Mutating a minibinder against a Vibrio AbiEi family antitoxin

A loop arginine stands out at the rim of this binding site, a long, positively charged side chain beside a leucine-rich helical surface. The target is a type IV toxin-antitoxin system AbiEi family antitoxin from Vibrio, possibly a single domain of it, and the binder is a 94-residue miniprotein. All structures and binding effects described here are computed, and none is a laboratory measurement.

Target sequence: HQVTTYPPVDNWEDILLQPGDVWGGEVAATQLTKYNHPHEILLFSRHQPVKYSIGHKELPPLKVIKPFWRESLKIAKPALVLLTMAELLLSKDARNREVAYLINDKYGEFNTLPL

Starting binder: GRVVRFVMRANLSEEEIEDLAEALAGLVARRIEEEEVEVEDSRYTFTAKDGVISFFYEVKLKNGDSIRIRLEYDSDTKLLTFDFGDDGEFFRLN

Folding the sequences together gives this model.
Amino acid sequence: HQVTTYPPVDNWEDILLQPGDVWGGEVAATQLTKYNHPHEILLFSRHQPVKYSIGHKELPPLKVIKPFWRESLKIAKPALVLLTMAELLLSKDARNREVAYLINDKYGEFNTLPL
Amino acid sequence: GRVVRFVMRANLSEEEIEDLAEALAGLVARRIEEEEVEVEDSRYTFTAKDGVISFFYEVKLKNGDSIRIRLEYDSDTKLLTFDFGDDGEFFRLN
Repeated sequence: HQVTTYPPVDNWEDILLQPGDVWGGEVAATQLTKYNHPHEILLFSRHQPVKYSIGHKELPPLKVIKPFWRESLKIAKPALVLLTMAELLLSKDARNREVAYLINDKYGEFNTLPL
Repeated sequence: GRVVRFVMRANLSEEEIEDLAEALAGLVARRIEEEEVEVEDSRYTFTAKDGVISFFYEVKLKNGDSIRIRLEYDSDTKLLTFDFGDDGEFFRLN
């Protein structure tokens, strides 16, 4: 799975999404929880990104990856929640584990904390 | 190892569950590529029977670590269950 890296992002909220684009990882987590500030900017897209404001070199780059799902499929919110949870659990960042617990509290049906 | 279970109520079609399973497998594969750890073996099962869709994906890495994902959807209860587990220190960086 190829990830394409683009120049540093000044403000991810200003990036224009194209048809089928879906925010992933920490950005998706921020959208779902309003709690965290993303340190990685990941976009699922089949397109080259539209021009966006370039930030300082120390800011995170825009990472673009082709979606793993079929082009005809629209990602429903339950699927987005689960994909975001999986991304956070696969991360080495302890803050992302905490965000996964927040997602569980907000969207989970039962209290299913880890061991 | 770590084990996490996440359960939510959802109304999803078999097609949507199938695509979700493929996406989950893709996320795991991408992370393994980023960590540059070689895969020793993997197994993947997907069944849809009697209103229950079950997905299991396990990757064993040559360093002895493993990652396991299970997804189950019951169309009668509308409960989507996600289990995530790993053995070892695969994703511990810094």

The arginine is target R70, and the helical surface includes target L82, L83, L89 and L90. The binder meets the site mainly with its first strand, first helix and fifth strand. Each candidate adds mutations to the current lead, initially the starting binder, and is compared with it. Mutated positions always belong to the binder.

Candidate 1. What affinity change is expected from R9→Y, E16→L, L80→E and F91→Y? Prediction: A decrease. Binder L16 gains contact with target L73, but Y9 cannot keep the salt bridge to target E109, and Y91 leaves target L90. In the fifth strand, E80 puts a charge where leucine rested against target L82. That mismatch is a plausible cost, though it is not tested alone.

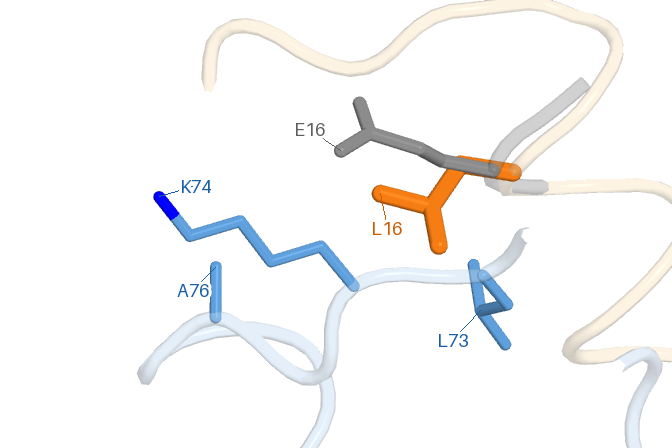
E16→L beside target L73, K74 and A76, with the old side chain gray, the new one orange and target residues blue. Here and below, any dashes link polar atoms that lie close in one sampled model; a bond that most other predictions lack is treated as absent in the text.

Candidate 2. Is the R31→Q, L80→F variant modelled as a stronger binder than the current lead? Prediction: No, weaker. Helix residue Q31 settles against target L90, and F80 still meets target L82. Elsewhere, binder M8 loses target V81 and R9 loses its salt bridge. The larger ring may disturb nearby packing, but the contacts single out neither mutation.

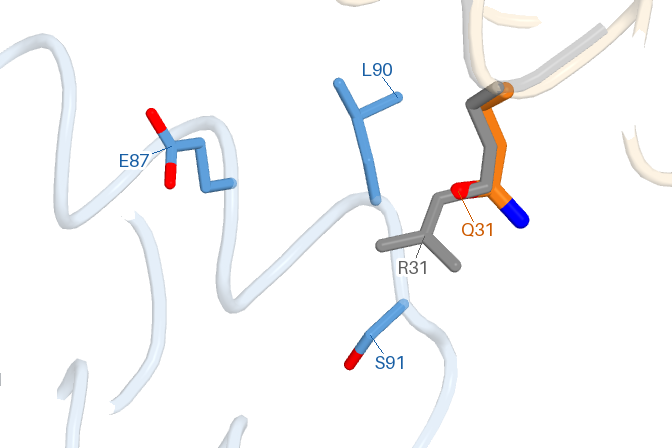
R31→Q with target E87, L90 and S91.

Candidate 3. What is the computed effect on binding of V3→T and D19→N? Prediction: None. Binder position 3 has little contact to lose. On the helix, N19 trades a salt bridge with target R70 for a hydrogen bond to its backbone, and binder E15 also lets go of that arginine. The new bond may compensate, or these salt bridges may be worth little.

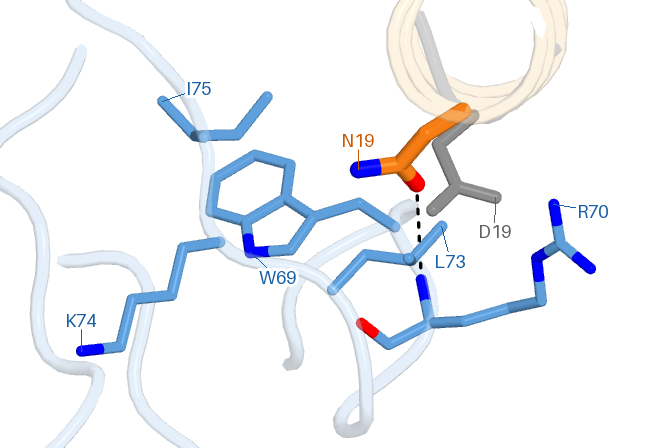
D19→N with target W69, R70 and L73.

Candidate 4. Is the R2→E, F6→V variant expected to bind less well than the current lead? Prediction: No, just as well. Binder E2 turns a repulsion from target R97 into a salt bridge and hydrogen-bonds to target Y101. Further along the strand, the smaller V6 gives up target V81, Y107 and G108 while picking up L82. A gain and a loss may be cancelling.

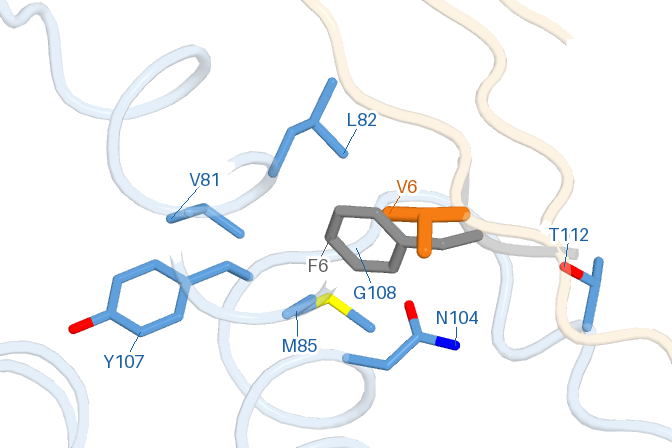
F6→V with target V81, L82, M85, N104, Y107 and G108.

Candidate 5. What happens to modelled binding if we go with V7→W and R30→H? Prediction: It gets weaker. Binder V7 forms a backbone-to-backbone hydrogen bond with target E109 and rests on target F110, whereas W7 loses both and lies against target L113. On the helix, H30 exchanges a salt bridge with target E87 for contact with target I65 and F68. Binder R5 also loses target T112, so a displaced first strand is a likely cause.

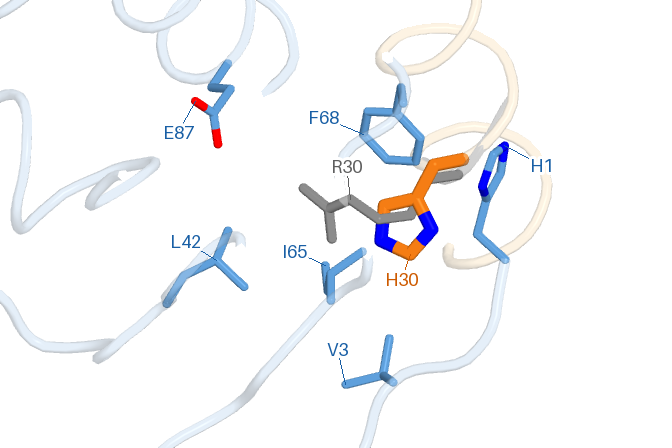
R30→H with target V3, I65, F68 and E87.

Candidate 6. How is binding forecast to respond to E15→P and E34→Y? Prediction: It likely stays put. Near the start of the helix, P15 abandons the salt bridge with target R70, while binder position 34 has no lasting contact before or after. The bridge from E15 appears dispensable.

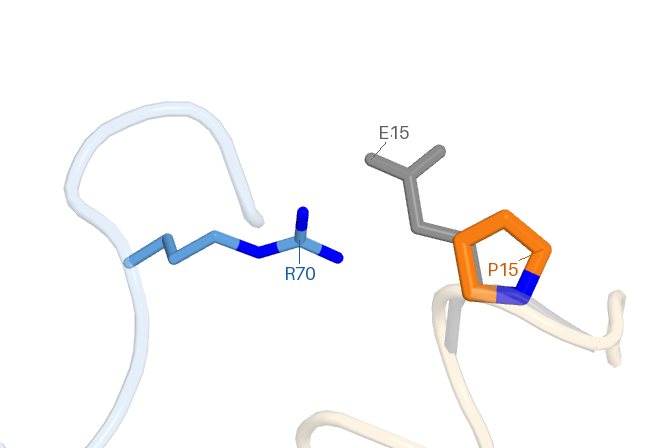
E15→P with target R70.

Candidate 7. What affinity change is expected from E15→N and L80→I? Prediction: None to speak of. Binder N15 only grazes target R70, again removing the salt bridge without evident cost. I80 keeps the contact with target L82, as suits a hydrophobic side chain of the same size as leucine.

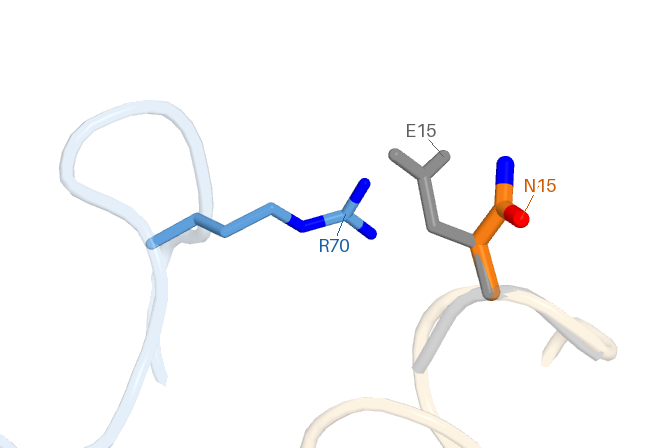
E15→N with target R70.

Candidate 8. Is the L80→I, E89→D variant modelled as a stronger binder than the current lead? Prediction: No, equivalent. Binder I80 again covers target L82, and loop position 89 stays clear of the target with either acid. Binder N94 gains a backbone hydrogen bond to target K92, to no apparent benefit.

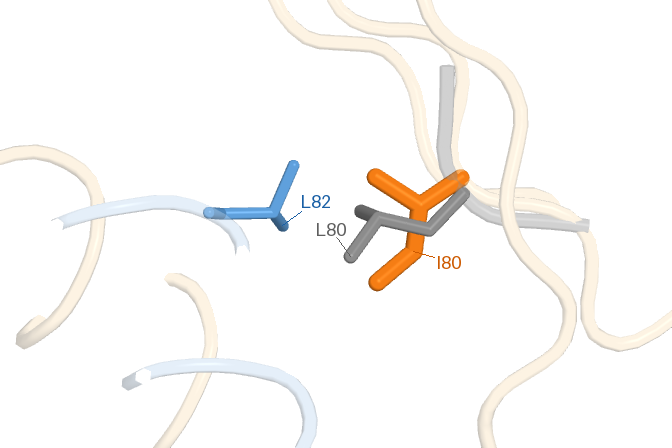
L80→I with target L82.

Candidate 9. Which word describes the computed effect on binding of A23→M and L27→F? Prediction: Decline. Both mutations enlarge the helix face that meets the target. M23 swaps target F68 for A79, and F27 reaches target L83, A86 and L90. The binder shifts, pulling its A10 off target P78, which suggests that the added bulk does not fit the original arrangement.

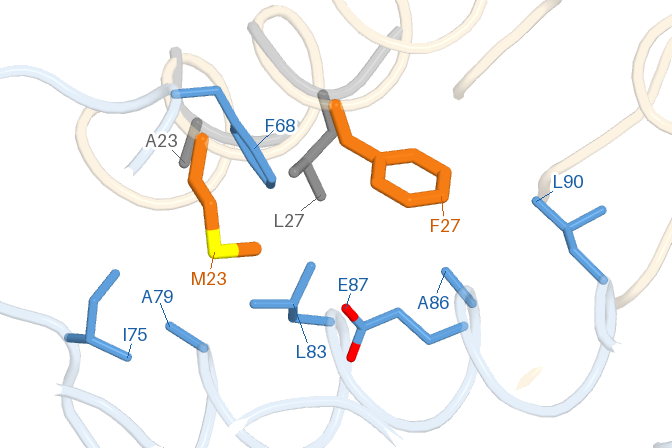
A23→M and L27→F with target F68, A79, L83, A86 and L90, the old binder laid onto the new pose.

Candidate 10. Is the L12→F, V39→I variant expected to bind less well than the current lead? Prediction: No, it binds better. In the loop before the binder's helix, L12 hardly reaches the target, whereas F12 lies against target P78 and A79. Aromatic rings often stack well on proline, and position 39 stays out of contact, so F12 is the likelier contributor. Both mutations carry forward into the new lead.

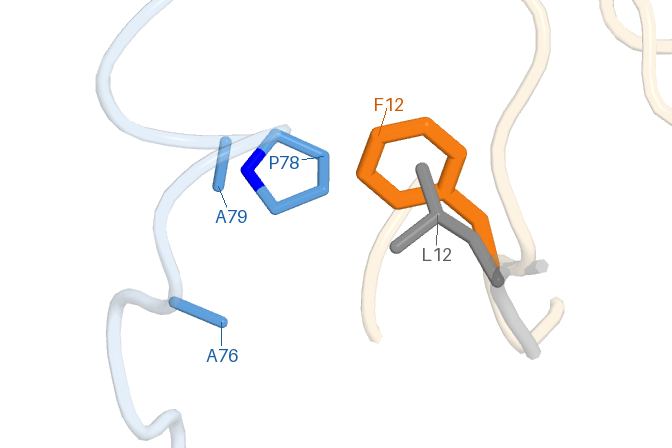
L12→F with target A76, P78 and A79.

Candidate 11. What happens to modelled binding if we go with M8→Q, D19→E, A29→G and R30→F? Prediction: It improves. Binder Q8 gives up target V81 but hydrogen-bonds to the backbone of target P78. The longer E19 keeps the salt bridge with target R70 and also bonds to its backbone. G29 withdraws from target H1, while F30 spreads across target H1, V3, I65 and F68, where arginine met only I65. The ring suits this largely nonpolar patch, though no mutation can take the credit alone. All four carry forward into the new lead.

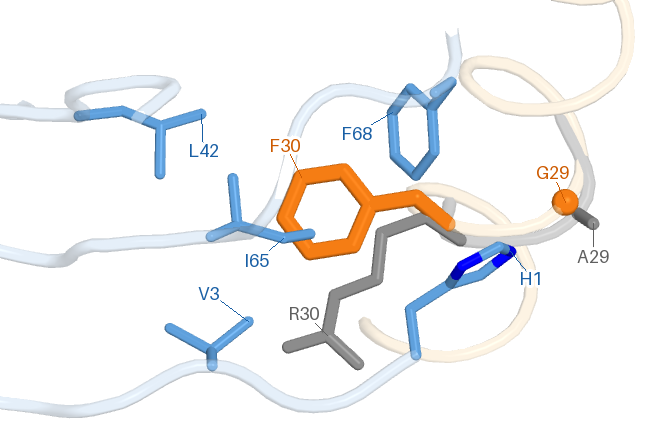
R30→F and A29→G with target H1, V3, I65 and F68.

Candidate 12. How is binding forecast to respond to R9→K and F84→Y? Prediction: It likely stays put. Binder K9 keeps its charge but loses the salt bridge to target E109. In the fifth strand, Y84 preserves the ring's contact with target L89 and L90 and adds a hydrogen bond to the L89 backbone. These changes may offset each other, or both may be minor.

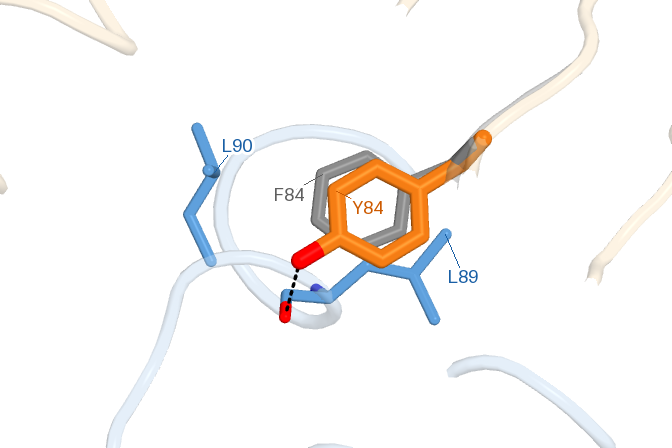
F84→Y with target L89 and L90.

Candidate 13. What affinity change is expected from R2→I, V3→T, E33→S and L79→I? Prediction: None to speak of. Binder I2 leaves target R97, ending a repulsion. T3 and S33 lose hydrogen bonds to the backbone of target L115 and H1 respectively, and I79 draws back from target F110. These contacts, mostly with the ends of the target chain, seem to contribute little.

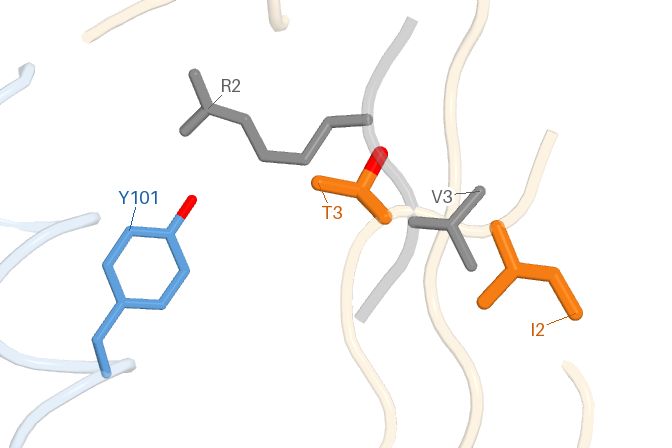
R2→I and V3→T with target Y101, the old binder laid onto the new pose.

Candidate 14. Is the V3→T, L20→F, L24→Y, E34→V variant modelled as a stronger binder than the current lead? Prediction: No, far weaker. Binder F20 meets the same target A79, L82 and L83 as leucine, while Y24 presses into target L82, L83 and A86 and bonds to the L82 backbone. V34 loses a salt bridge with target K63, and T3 loosens from target L115. Since V3→T is tolerated elsewhere, crowding by the two rings is a reasonable suspect, despite the added contact.

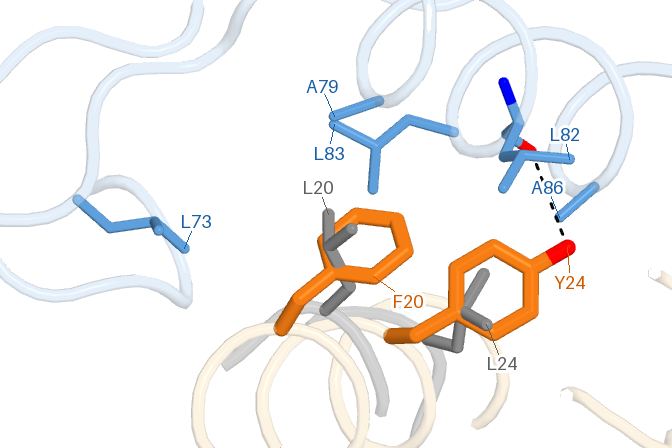
L20→F and L24→Y with target A79, L82, L83 and A86.

Candidate 15. What is the computed effect on binding of R2→I and L79→I? Prediction: None. Binder I2 touches target R97 without the like charge, and I79 moves from target F110 to L113. Relieving the repulsion again brings no net gain.

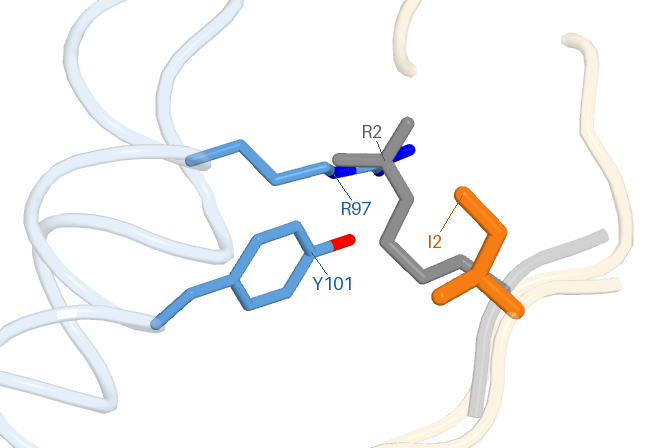
R2→I with target R97 and Y101.

Candidate 16. Is the R2→D, E19→A, F30→W, E34→A variant expected to bind less well than the current lead? Prediction: Yes, less well. Binder D2 does not engage target R97, and W30 trades target H1 for L42. A19 loses both the salt bridge and the hydrogen bond to target R70, while A34 loses its bridge to target K63. Binder E18 and E22 pair with R70 instead, so the missing backbone bond may matter more than charge, but the causes cannot be separated.

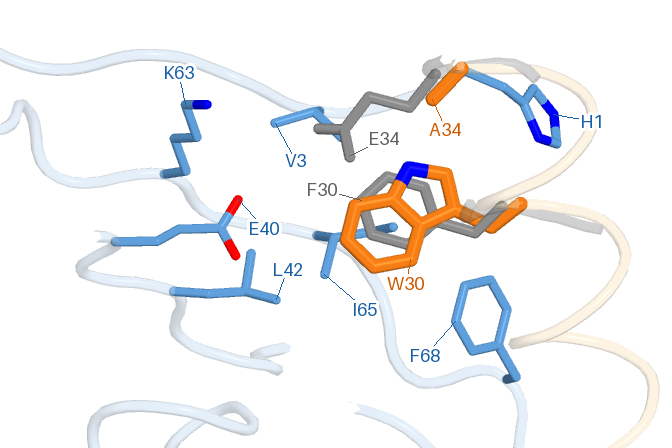
F30→W and E34→A with target H1, V3, L42, K63, I65 and F68.

Candidate 17. What happens to modelled binding if we go with G26→A and L80→F? Prediction: It gets weaker. The methyl group of binder A26 reaches target F68, and F80 closes on target L82, but binder L27 loses target F44 and R31 loses its bridge to target E40. Either addition could nudge the helix. F80 also appears in the weaker candidate 2, which casts suspicion on it.

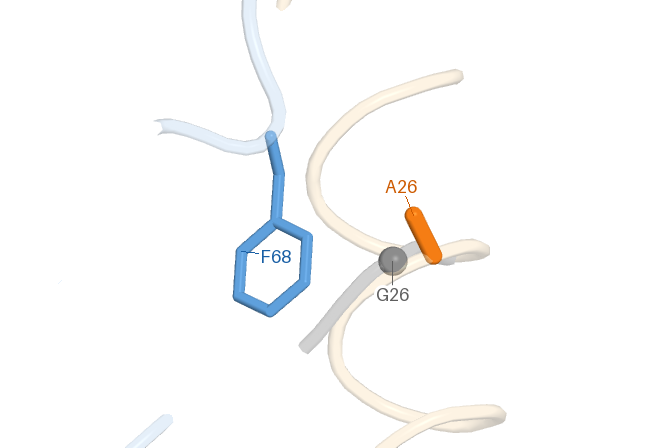
G26→A with target F68.

Candidate 18. How is binding forecast to respond to V3→I and F84→Y? Prediction: It likely stays put. Binder I3 loses the backbone pairing with target L115, while Y84 again bonds to the backbone of target L89. Either aromatic residue appears acceptable at position 84.

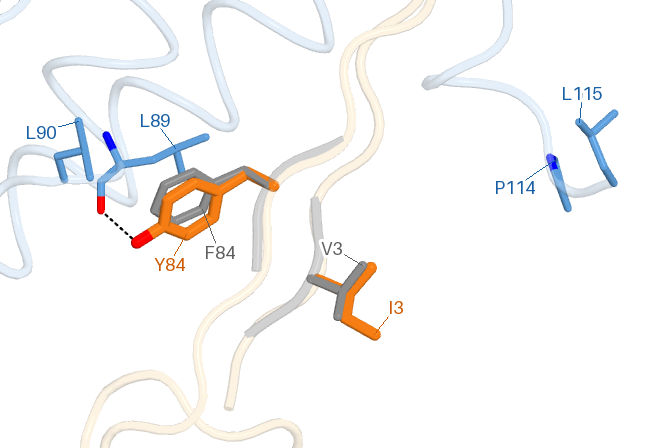
F84→Y and V3→I with target L89, L90, P114 and L115.

Candidate 19. What affinity change is expected from A23→F and L27→K? Prediction: A large decrease. Binder F23 pushes in among target F44, F68, L83 and E87. K27 gives up the leucine's hold on target F44 and F68 and forms no salt bridge with nearby E87. Binder E19 also loses its backbone bond to target R70. Extra bulk at 23 and a charge in place of hydrophobic packing at 27 could both contribute.

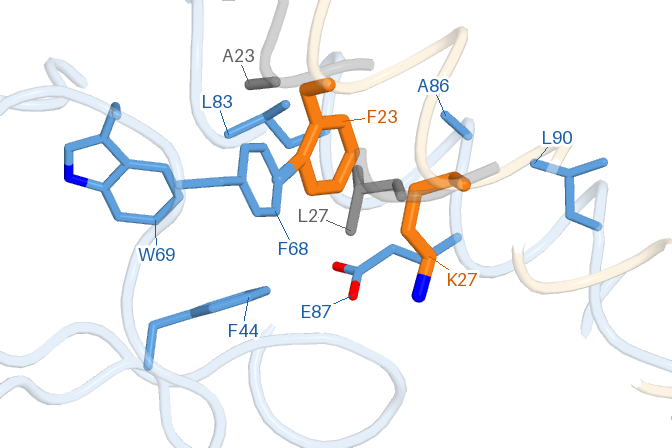
A23→F and L27→K with target F44, F68, L83 and E87.

The best design overall is candidate 11, which combines M8→Q, L12→F, D19→E, A29→G, R30→F and V39→I. It is predicted to bind better than the starting binder, with a confidently modelled interface.

Final binder: GRVVRFVQRANFSEEEIEELAEALAGLVGFRIEEEEVEIEDSRYTFTAKDGVISFFYEVKLKNGDSIRIRLEYDSDTKLLTFDFGDDGEFFRLN

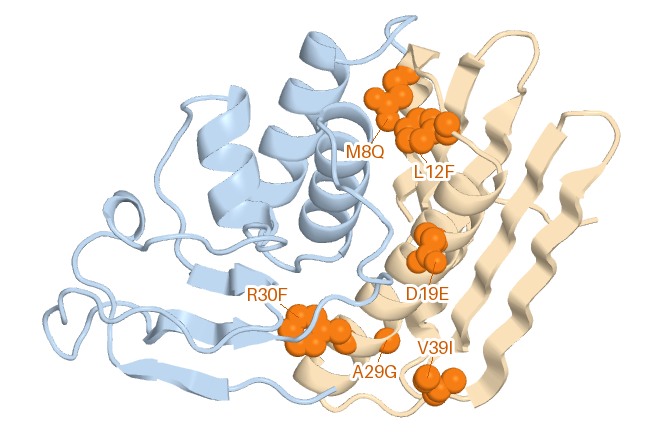
The final complex, target pale blue and binder pale orange, with side chains that differ from the start as orange spheres.

What does this target want from a binder? The predictions favor a close-fitting hydrophobic core: binder L20 against target A79, L82 and L83, L27 against target F44 and F68, and F82 and an aromatic residue at 84 over target L82, A86, L89 and L90. They favor a small residue at binder position 23, leucine at 24, leucine or isoleucine at 80, and valine at 7, where the backbone pairs with target E109.

Around that core, the favored design places F12 on target P78 and F30 on target V3, I65 and F68, with Q8 and E19 bonding to the backbone of target P78 and R70. These mutations arrive in groups, so their individual worth is uncertain. Binder positions 3, 15 and 79 look tolerant. The predictions argue against added bulk at 20, 23, 24 and 27, tryptophan at 7, a ring at 80, and charge at 27 or 80, although each is seen only alongside other mutations.